# Reading the Surface of Mis18-beta with a Minibinder

Let's begin with a phenylalanine. It sits on a helix of Mis18-beta from Ranoidea, our target, and side chains from two helices of our 85-residue minibinder converge on it.

Here is the target: MATYTVCGNEMYSLYQCKSCHSVLSEGMSLCGHNENLTVIAFLRVTSDVNMSDALEFGIDDDLEGCAFNHLTCKGCDTLIGFNLYSATRPYTHLRGLFCLLKQHLLCYLIESKTTIEGTQLQFDFTQFINGIRELKESLAKMYSRVATLTCKSKKLEQR

And here is the starting binder: MYFERDKSPRELLKEKFIYQLRNYLNDEELEELADEARRGEEEVKEELEELFESFSKEFGFSGEEDPDVVIDALEEAVEEIKRER

In silico complex, binder last:
């Protein structure tokens, strides 16, 4: 019932398989999140995570149009997530990352010696997404000004 | 040891941030961002700083970062892209 925002403590956290407690990743590798897919995404995972060689394609589910490889826990052979090879637009921020399903995770906070279930973790990526949008708009304004100056330069050269 | 510890927490945070920028910005946009931020365009530089702060709040740690360090990391990423061409 309680939810946790892990900001400030994620550098000192371990993410474990809920079934066998193998360490799958750490807070320093945390790089993304997606509420619809219920995943936490990591830049790196440990050698206890196995990635399938078979590329899968999403059909009739939330991953429709995406290409990915399944991830399993070596300790217990549980299917724990996927590595997204190509992503549709809603999942741009997950491209290339190791996406682990929250339901298969425990988060151990080293400093407080507290274990949190993955399903209790909350992240808010809204400010980052909005900031990206604003940044792209600012760059587009700069590009428009450059295009205008380039056009004026070409007219001068033709004289 | 499960994790290679060849990078500091700050280095890794910058790596993650640049990774996400590359997910949303194409190579040309990333080059433009680096150029505009280095040139000192106030709006672009402030927006880049705010963006890094929001990312750090979610996936890192609180702490002030010199804007030039982020710009340096961005320029290094652009140079890597150019080498790959």
């Amino acid at each position: 019932m309680a939810t946790y925002t892990v900001c400030g403590n994620e550098m000192y956290s371990l993410y474990q398989c809920k079934s066998c407690h193998s360490v799958l990743s750490e807070g320093m590798s945390l790089c993304g999140h997606n509420e619809n897919l219920t995943v936490i995404a990591f830049l790196r995972v440990t050698s206890d995570v196995n990635m399938s060689d078979a590329l899968e394609f999403g059909i009739d589910d939330d991953l429709e149009g995406c290409a990915f490889n399944h991830l399993t826990c070596k300790g217990c052979d549980t299917l724990i997530g996927f590595n997204l090879y190509s992503a549709t637009r809603p999942y741009t921020h997950l491209r290339g990352l190791f996406c682990l399903l929250k339901q298969h995770l425990l988060c151990y906070l080293i400093e407080s010696k507290t274990t949190i279930e993955g399903t209790q973790l909350q992240f808010d990526f809204t400010q980052f997404i909005n900031g990206i949008r604003e940044l792209k708009e600012s760059l587009a304004k700069m590009y428009s000004r450059v295009a205008t100056l380039t056009c004026k330069s070409k007219k001068l050269e033709q004289r | 040891m499960y994790f290679e510890r060849d990078k500091s927490p700050r280095e890794l945070l910058k790596e993650k941030f640049i990774y996400q920028l590359r997910n949303y910005l194409n190579d040309e946009e990333l080059e433009e961002l680096a150029d505009e931020a280095r040139r000192g365009e106030e709006e672009v530089k402030e927006e880049l700083e705010e963006l890094f702060e929001s990312f750090s709040k979610e996936f890192g740690f609180s702490g002030e970062e010199d804007p030039d360090v982020v710009i340096d990391a961005l320029e290094e990423a652009v140079e890597e892209i150019k080498r790959e061409r």

That phenylalanine is the target's Phe128. Everything we will see, structures and effects alike, comes from computational predictions assessed at the interface, with nothing measured. Replacements are always in the binder, and each variant is built on the best design so far, which we'll call the baseline.

## Around the target's Phe128

In the presence of Phe17→Tyr + Glu32→Tyr + Glu47→Asn + Leu51→Met, predicted binding appears diminished. In helix 1, position 17 stops touching the target's Phe128, and in helix 3, position 47 loses its hydrogen bond to the target's Ser138. The binder's Gln20 also lets go of the target's His93. Tyr32 and Met51 add hydrophobic contacts, but apparently too little to compensate.

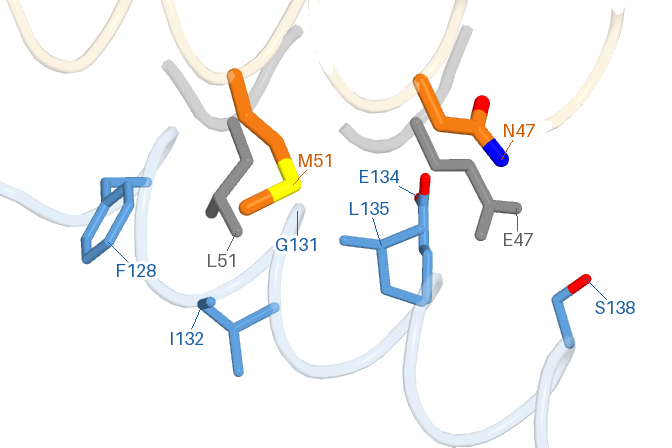
Leu51→Met and Glu47→Asn near the target's Phe128, Leu135 and Ser138, with old side chains gray, new ones orange and target residues blue. Each close-up shows one of several predicted models, with close polar atoms joined by dashes; the discussion ignores those that don't recur across predictions.

What happens to predicted binding with Gln20→Arg + Leu51→Val is that it goes down sharply. The binder's Gln20 hydrogen-bonds to the target's backbone at Cys31 and His93; the longer arginine makes neither bond. Valine gives up leucine's seat against the target's Phe128, Gly131 and Ile132, and the whole binder shifts. Either loss could be responsible.

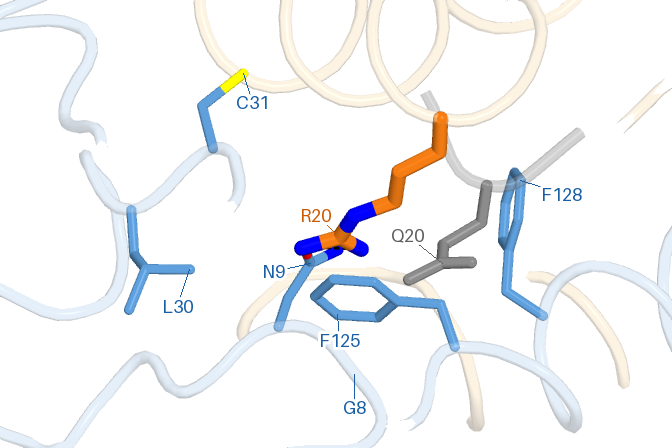
Gln20→Arg near the target's Cys31, Phe125 and Phe128, with the old binder laid onto the new pose.

Binding with Leu12→Ala + Val44→Glu + Phe55→Val + Gly60→Phe is predicted to worsen greatly. No reliable complex emerges, so we can only reason from the baseline. There, Leu12 covers the target's Met28, Val44 its Met142, and Phe55 its Phe125 and Phe128. Shrinking or charging these side chains plausibly strips away hydrophobic packing.

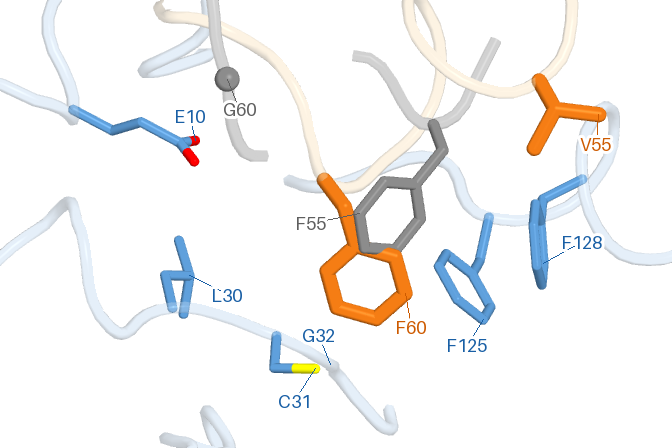
Phe55→Val and Gly60→Phe, overlaid on the baseline pose near the target's Leu30, Phe125 and Phe128.

In the presence of Gln20→Met + Leu33→Glu + Glu58→Gln + Phe59→Tyr, modelled binding appears greatly diminished. Again the binder's placement is uncertain. Methionine cannot reproduce the hydrogen bonds of Gln20, and Glu33 puts a charge where leucine met the target's Leu135 and Leu139. Both are reasonable suspects, though neither is tested alone.

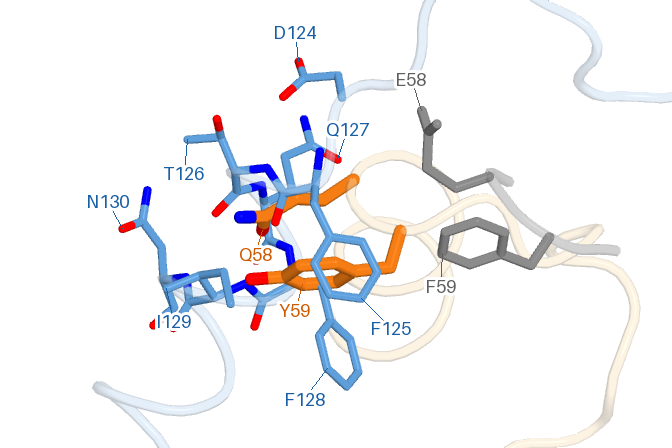
Phe59→Tyr and Glu58→Gln, overlaid on the baseline pose near the target's Asp124, Phe125 and Phe128.

## The edges of the site

What happens to computed binding with Asn23→Asp + Glu58→Asn is that it falls steeply. In helix 1, Asp23 turns a hydrogen bond with the target's Arg95 into a salt bridge, which sounds attractive. But nearby Gln20 loses its bond to the target's His93, and the shorter Asn58 no longer reaches the target's Phe123 or Asp124. A new charge pair is no guarantee of a better interface.

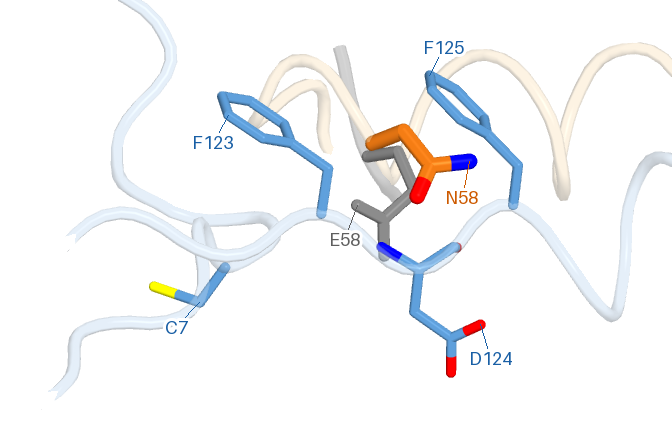
Glu58→Asn beside the target's Phe123, Asp124 and Phe125.

Binding with Leu12→Met + Glu47→Tyr is predicted to hold. Methionine keeps the contact with the target's Met28 and extends to its Arg44. Tyrosine removes a negative charge from beside the target's Glu134 and rests on its Leu135 and Ser138, but forfeits the hydrogen bond to that serine. Gains and losses may cancel, and we keep the starting design.

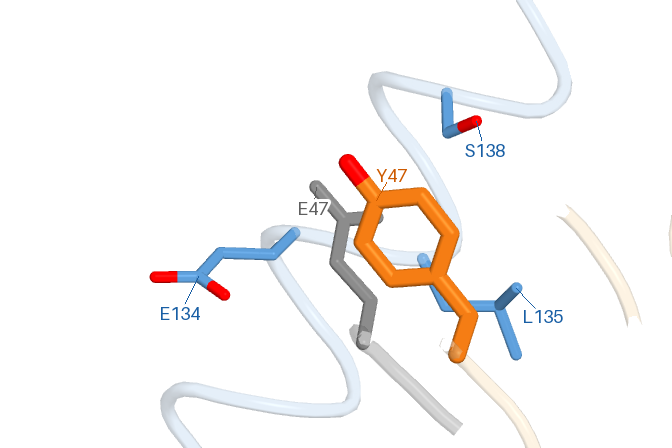
Glu47→Tyr beside the target's Glu134, Leu135 and Ser138.

In the presence of Arg5→Pro + Glu47→Leu, predicted binding appears enhanced. Leucine replaces the like-charge encounter with packing against the target's Glu134 and Leu135. Asparagine and tyrosine also removed that charge in variants that gained nothing, so the fit may matter too. Pro5 has no lasting target contact, yet the binder's Tyr2 and Phe3 gain backbone hydrogen bonds to the target's Glu26, perhaps because proline stiffens their loop. We carry both replacements into a new baseline.

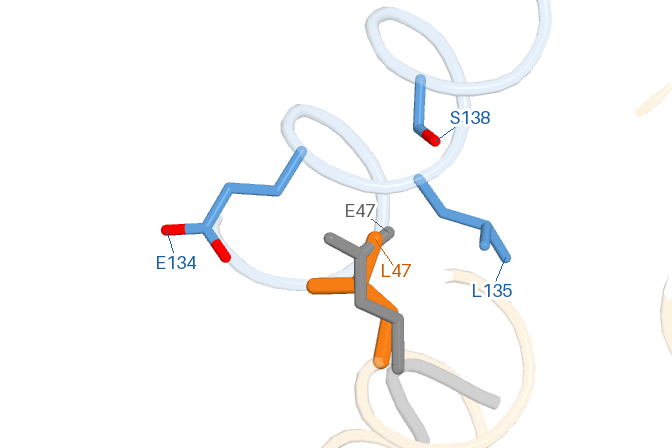
Glu47→Leu beside the target's Glu134, Leu135 and Ser138.

What happens to predicted binding with Tyr19→Phe + Arg39→Ala + Glu49→Arg + Glu58→Ile is that it goes up. Phe19 gives up a hydrogen bond to the backbone of the target's Arg95 but lies against its Leu43, Gly96 and Leu97. Ile58 leaves the target's acidic Asp124 and nestles against its Phe123 and Phe125. Positions 39 and 49 make no persistent target contact. Matching nonpolar side chains to nonpolar patches is a likely explanation, but the credit belongs to the group, and all four join the baseline.

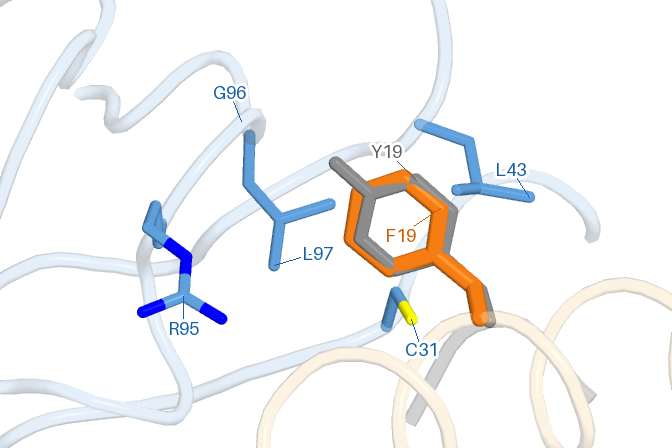
Tyr19→Phe among the target's Leu43, Arg95, Gly96 and Leu97.

## Helix 1 and its neighbors

Binding with Leu21→Lys + Glu29→Lys is predicted to worsen drastically, and no dependable pose is found. In the baseline, Glu29 of helix 2 forms a salt bridge with the target's Lys136, so lysine here would turn attraction into repulsion. Leu21 only grazes the target's Ile132, but a charge there might disturb the binder's own packing.

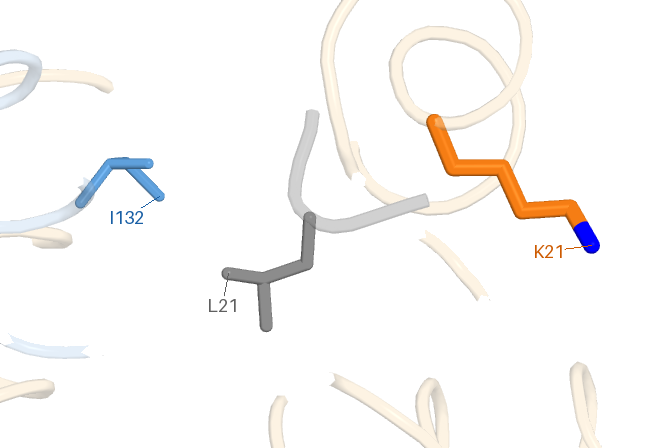
Leu21→Lys, overlaid on the baseline pose near the target's Ile132.

In the presence of Phe17→Val + Leu33→Val + Leu51→Phe + Phe59→Trp, computed binding appears much diminished. Val17 no longer reaches the target's Phe128, Val33 loses its Leu135, and Phe51 loses its Gly131. Trp59 does spread onto the target's Phe125 and Phe128, but the binder's Gln20 parts from the target's His93. Extra bulk in one place seems unable to make up for gaps elsewhere.

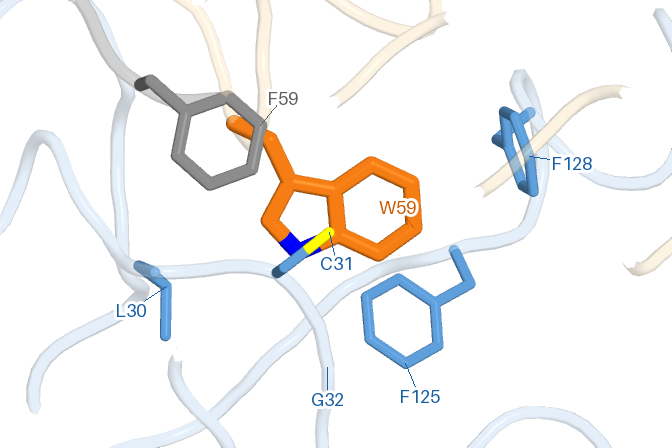
Phe59→Trp near the target's Leu30, Cys31, Phe125 and Phe128, with the old binder laid onto the new pose.

What happens to modelled binding with Phe3→Tyr + Asn23→Lys is that it drops a long way. In the current baseline, Asn23 hydrogen-bonds to the target's Thr92 and Arg95. Lysine loses those bonds, brings a positive charge toward that arginine, and merely leans on the target's His93, which the binder's Gln20 releases. In the N-terminal loop, Tyr3 keeps the target's Glu26 but loses its Ser25 and Thr46.

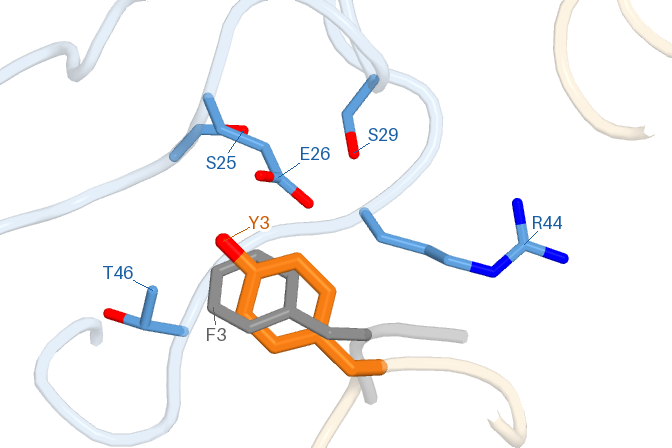
Phe3→Tyr near the target's Ser25, Glu26 and Thr46, with the old binder laid onto the new pose.

Binding with Glu4→Gly + Asn23→Glu + Glu41→Asp + Phe55→Ala is predicted to worsen severely. Glu23 also loses the asparagine's hydrogen bonds. Gly4 drops the contact with the target's Arg44, Asp41 touches its Met142, and Ala55 offers its Phe128 just a methyl group. Notice that aspartate, lysine and glutamate at position 23 all appear in much weaker predictions. Each has company, but the pattern suggests this spot suits a small, neutral amide.

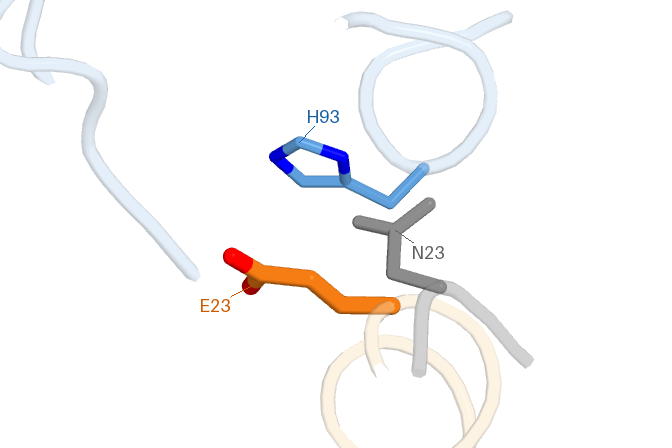
Asn23→Glu beside the target's His93, with the old binder laid onto the new pose.

In the presence of Lys16→Val + Phe19→Tyr, predicted binding appears strongly diminished. Tyr19 restores its old hydrogen bond to the target's Arg95. Valine still touches the target's Cys31 and Leu43, but cannot donate lysine's hydrogen bonds to the backbone of its Met28 and Leu30. Since earlier baselines accommodate Tyr19, losing the lysine is the likelier cause.

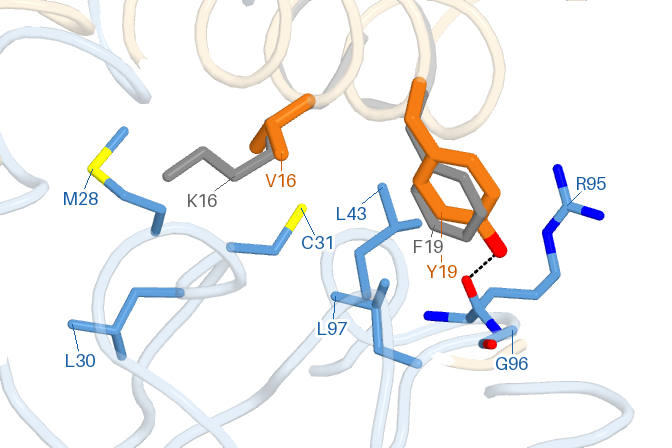
Phe19→Tyr and Lys16→Val near the target's Met28, Leu30, Leu43 and Arg95.

## The binder's N-terminal loop

What happens to predicted binding with Phe3→Trp + Glu41→Gln is that it stays put. Tryptophan keeps the target's Thr46 while losing its Ser25 and Glu26. Position 41, in another loop, goes from brushing the target's Met142 to having no stable contact. These contacts seem peripheral, and the baseline stands.

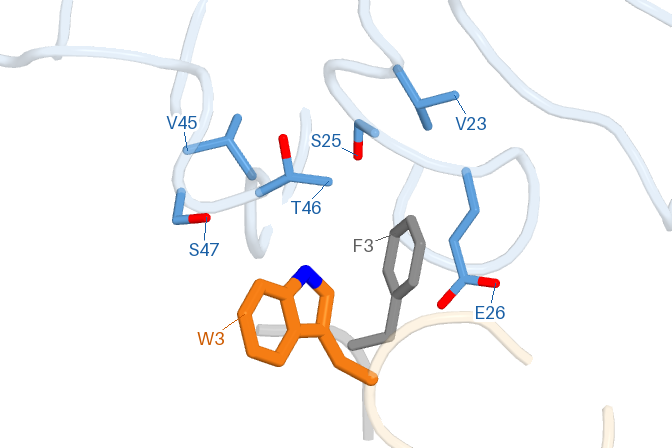
Phe3→Trp near the target's Ser25, Glu26 and Thr46.

Binding with Glu4→Asp + Phe17→Asp is predicted to worsen sharply, with no trustworthy placement of the binder. The first replacement only shortens an acid beside the target's Arg44. The second puts a charge where an aromatic ring met the target's Phe128, which is probably the greater cost. Tyrosine and valine at position 17 also belong to weaker predictions.

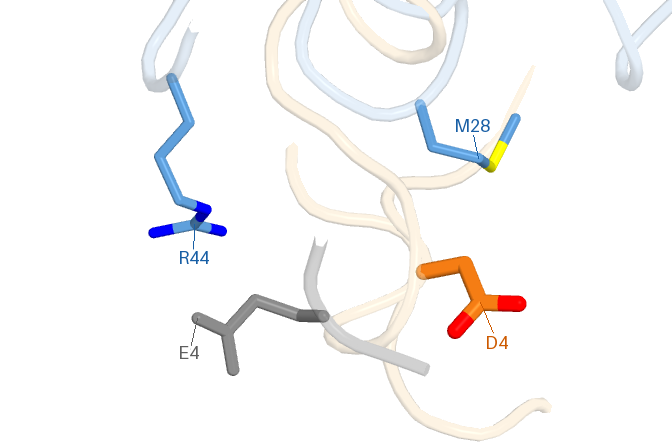
Glu4→Asp, overlaid on the baseline pose near the target's Met28 and Arg44.

In the presence of Phe3→Lys + Glu4→Gly, modelled binding appears unaffected. Both positions lose their target contacts, while the binder's Tyr2 settles against the target's Glu26 and Thr46. The loop seems able to rearrange, which suggests that the earlier large losses involving positions 3 and 4 come mainly from the accompanying replacements. We keep the baseline.

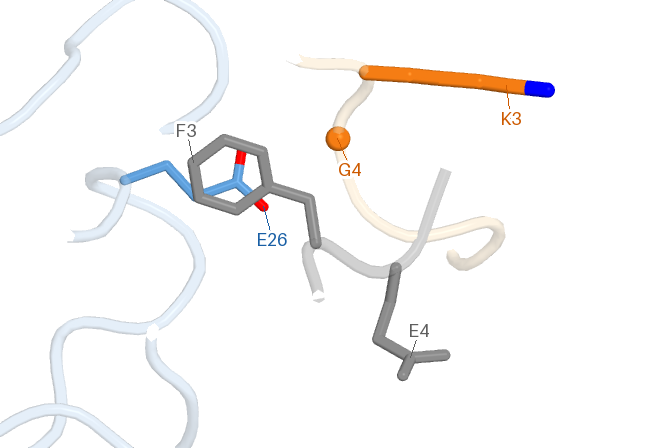
Phe3→Lys and Glu4→Gly near the target's Glu26, with the old binder laid onto the new pose.

## What the site asks for

Our best design carries Arg5→Pro + Tyr19→Phe + Arg39→Ala + Glu47→Leu + Glu49→Arg + Glu58→Ile. It is predicted to bind better than the start, with a confidently modelled interface.

Here is its sequence: MYFEPDKSPRELLKEKFIFQLRNYLNDEELEELADEARAGEEEVKELLRELFESFSKIFGFSGEEDPDVVIDALEEAVEEIKRER

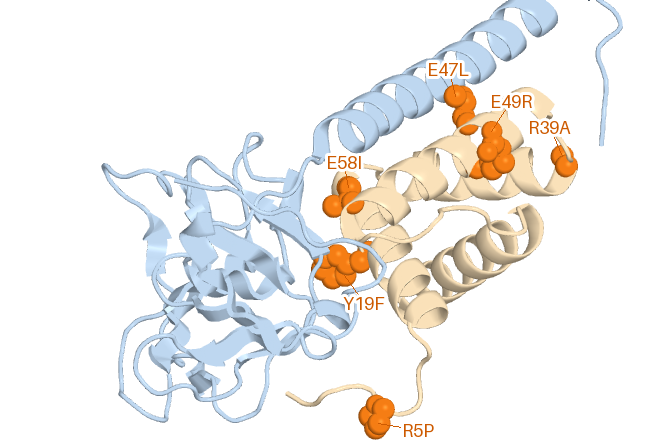
The final complex, with the target pale blue, the binder pale orange and side chains that differ from the start as orange spheres.

So what should you take home, remembering that the replacements always come in groups? The predictions favor a close hydrophobic fit: the binder's Phe17, Leu51 and Phe55 around the target's Phe128, and its Leu33 against the target's Leu135 and Leu139. They also favor nonpolar side chains at the margins, with the binder's Phe19 on the target's Leu43 and Leu97, Leu47 by its Leu135, and Ile58 on its Phe123 and Phe125.

They favor precise polar anchors too. Keep the binder's Lys16, Gln20 and Asn23 for hydrogen bonds to the target's backbone, and its Glu29 opposite the target's Lys136. Binder positions 3 and 4 look forgiving. What the predictions disfavor is shrinking or charging the central hydrophobic side chains, putting a charge at position 23, or pulling the binder's Gln20 away from the target's His93.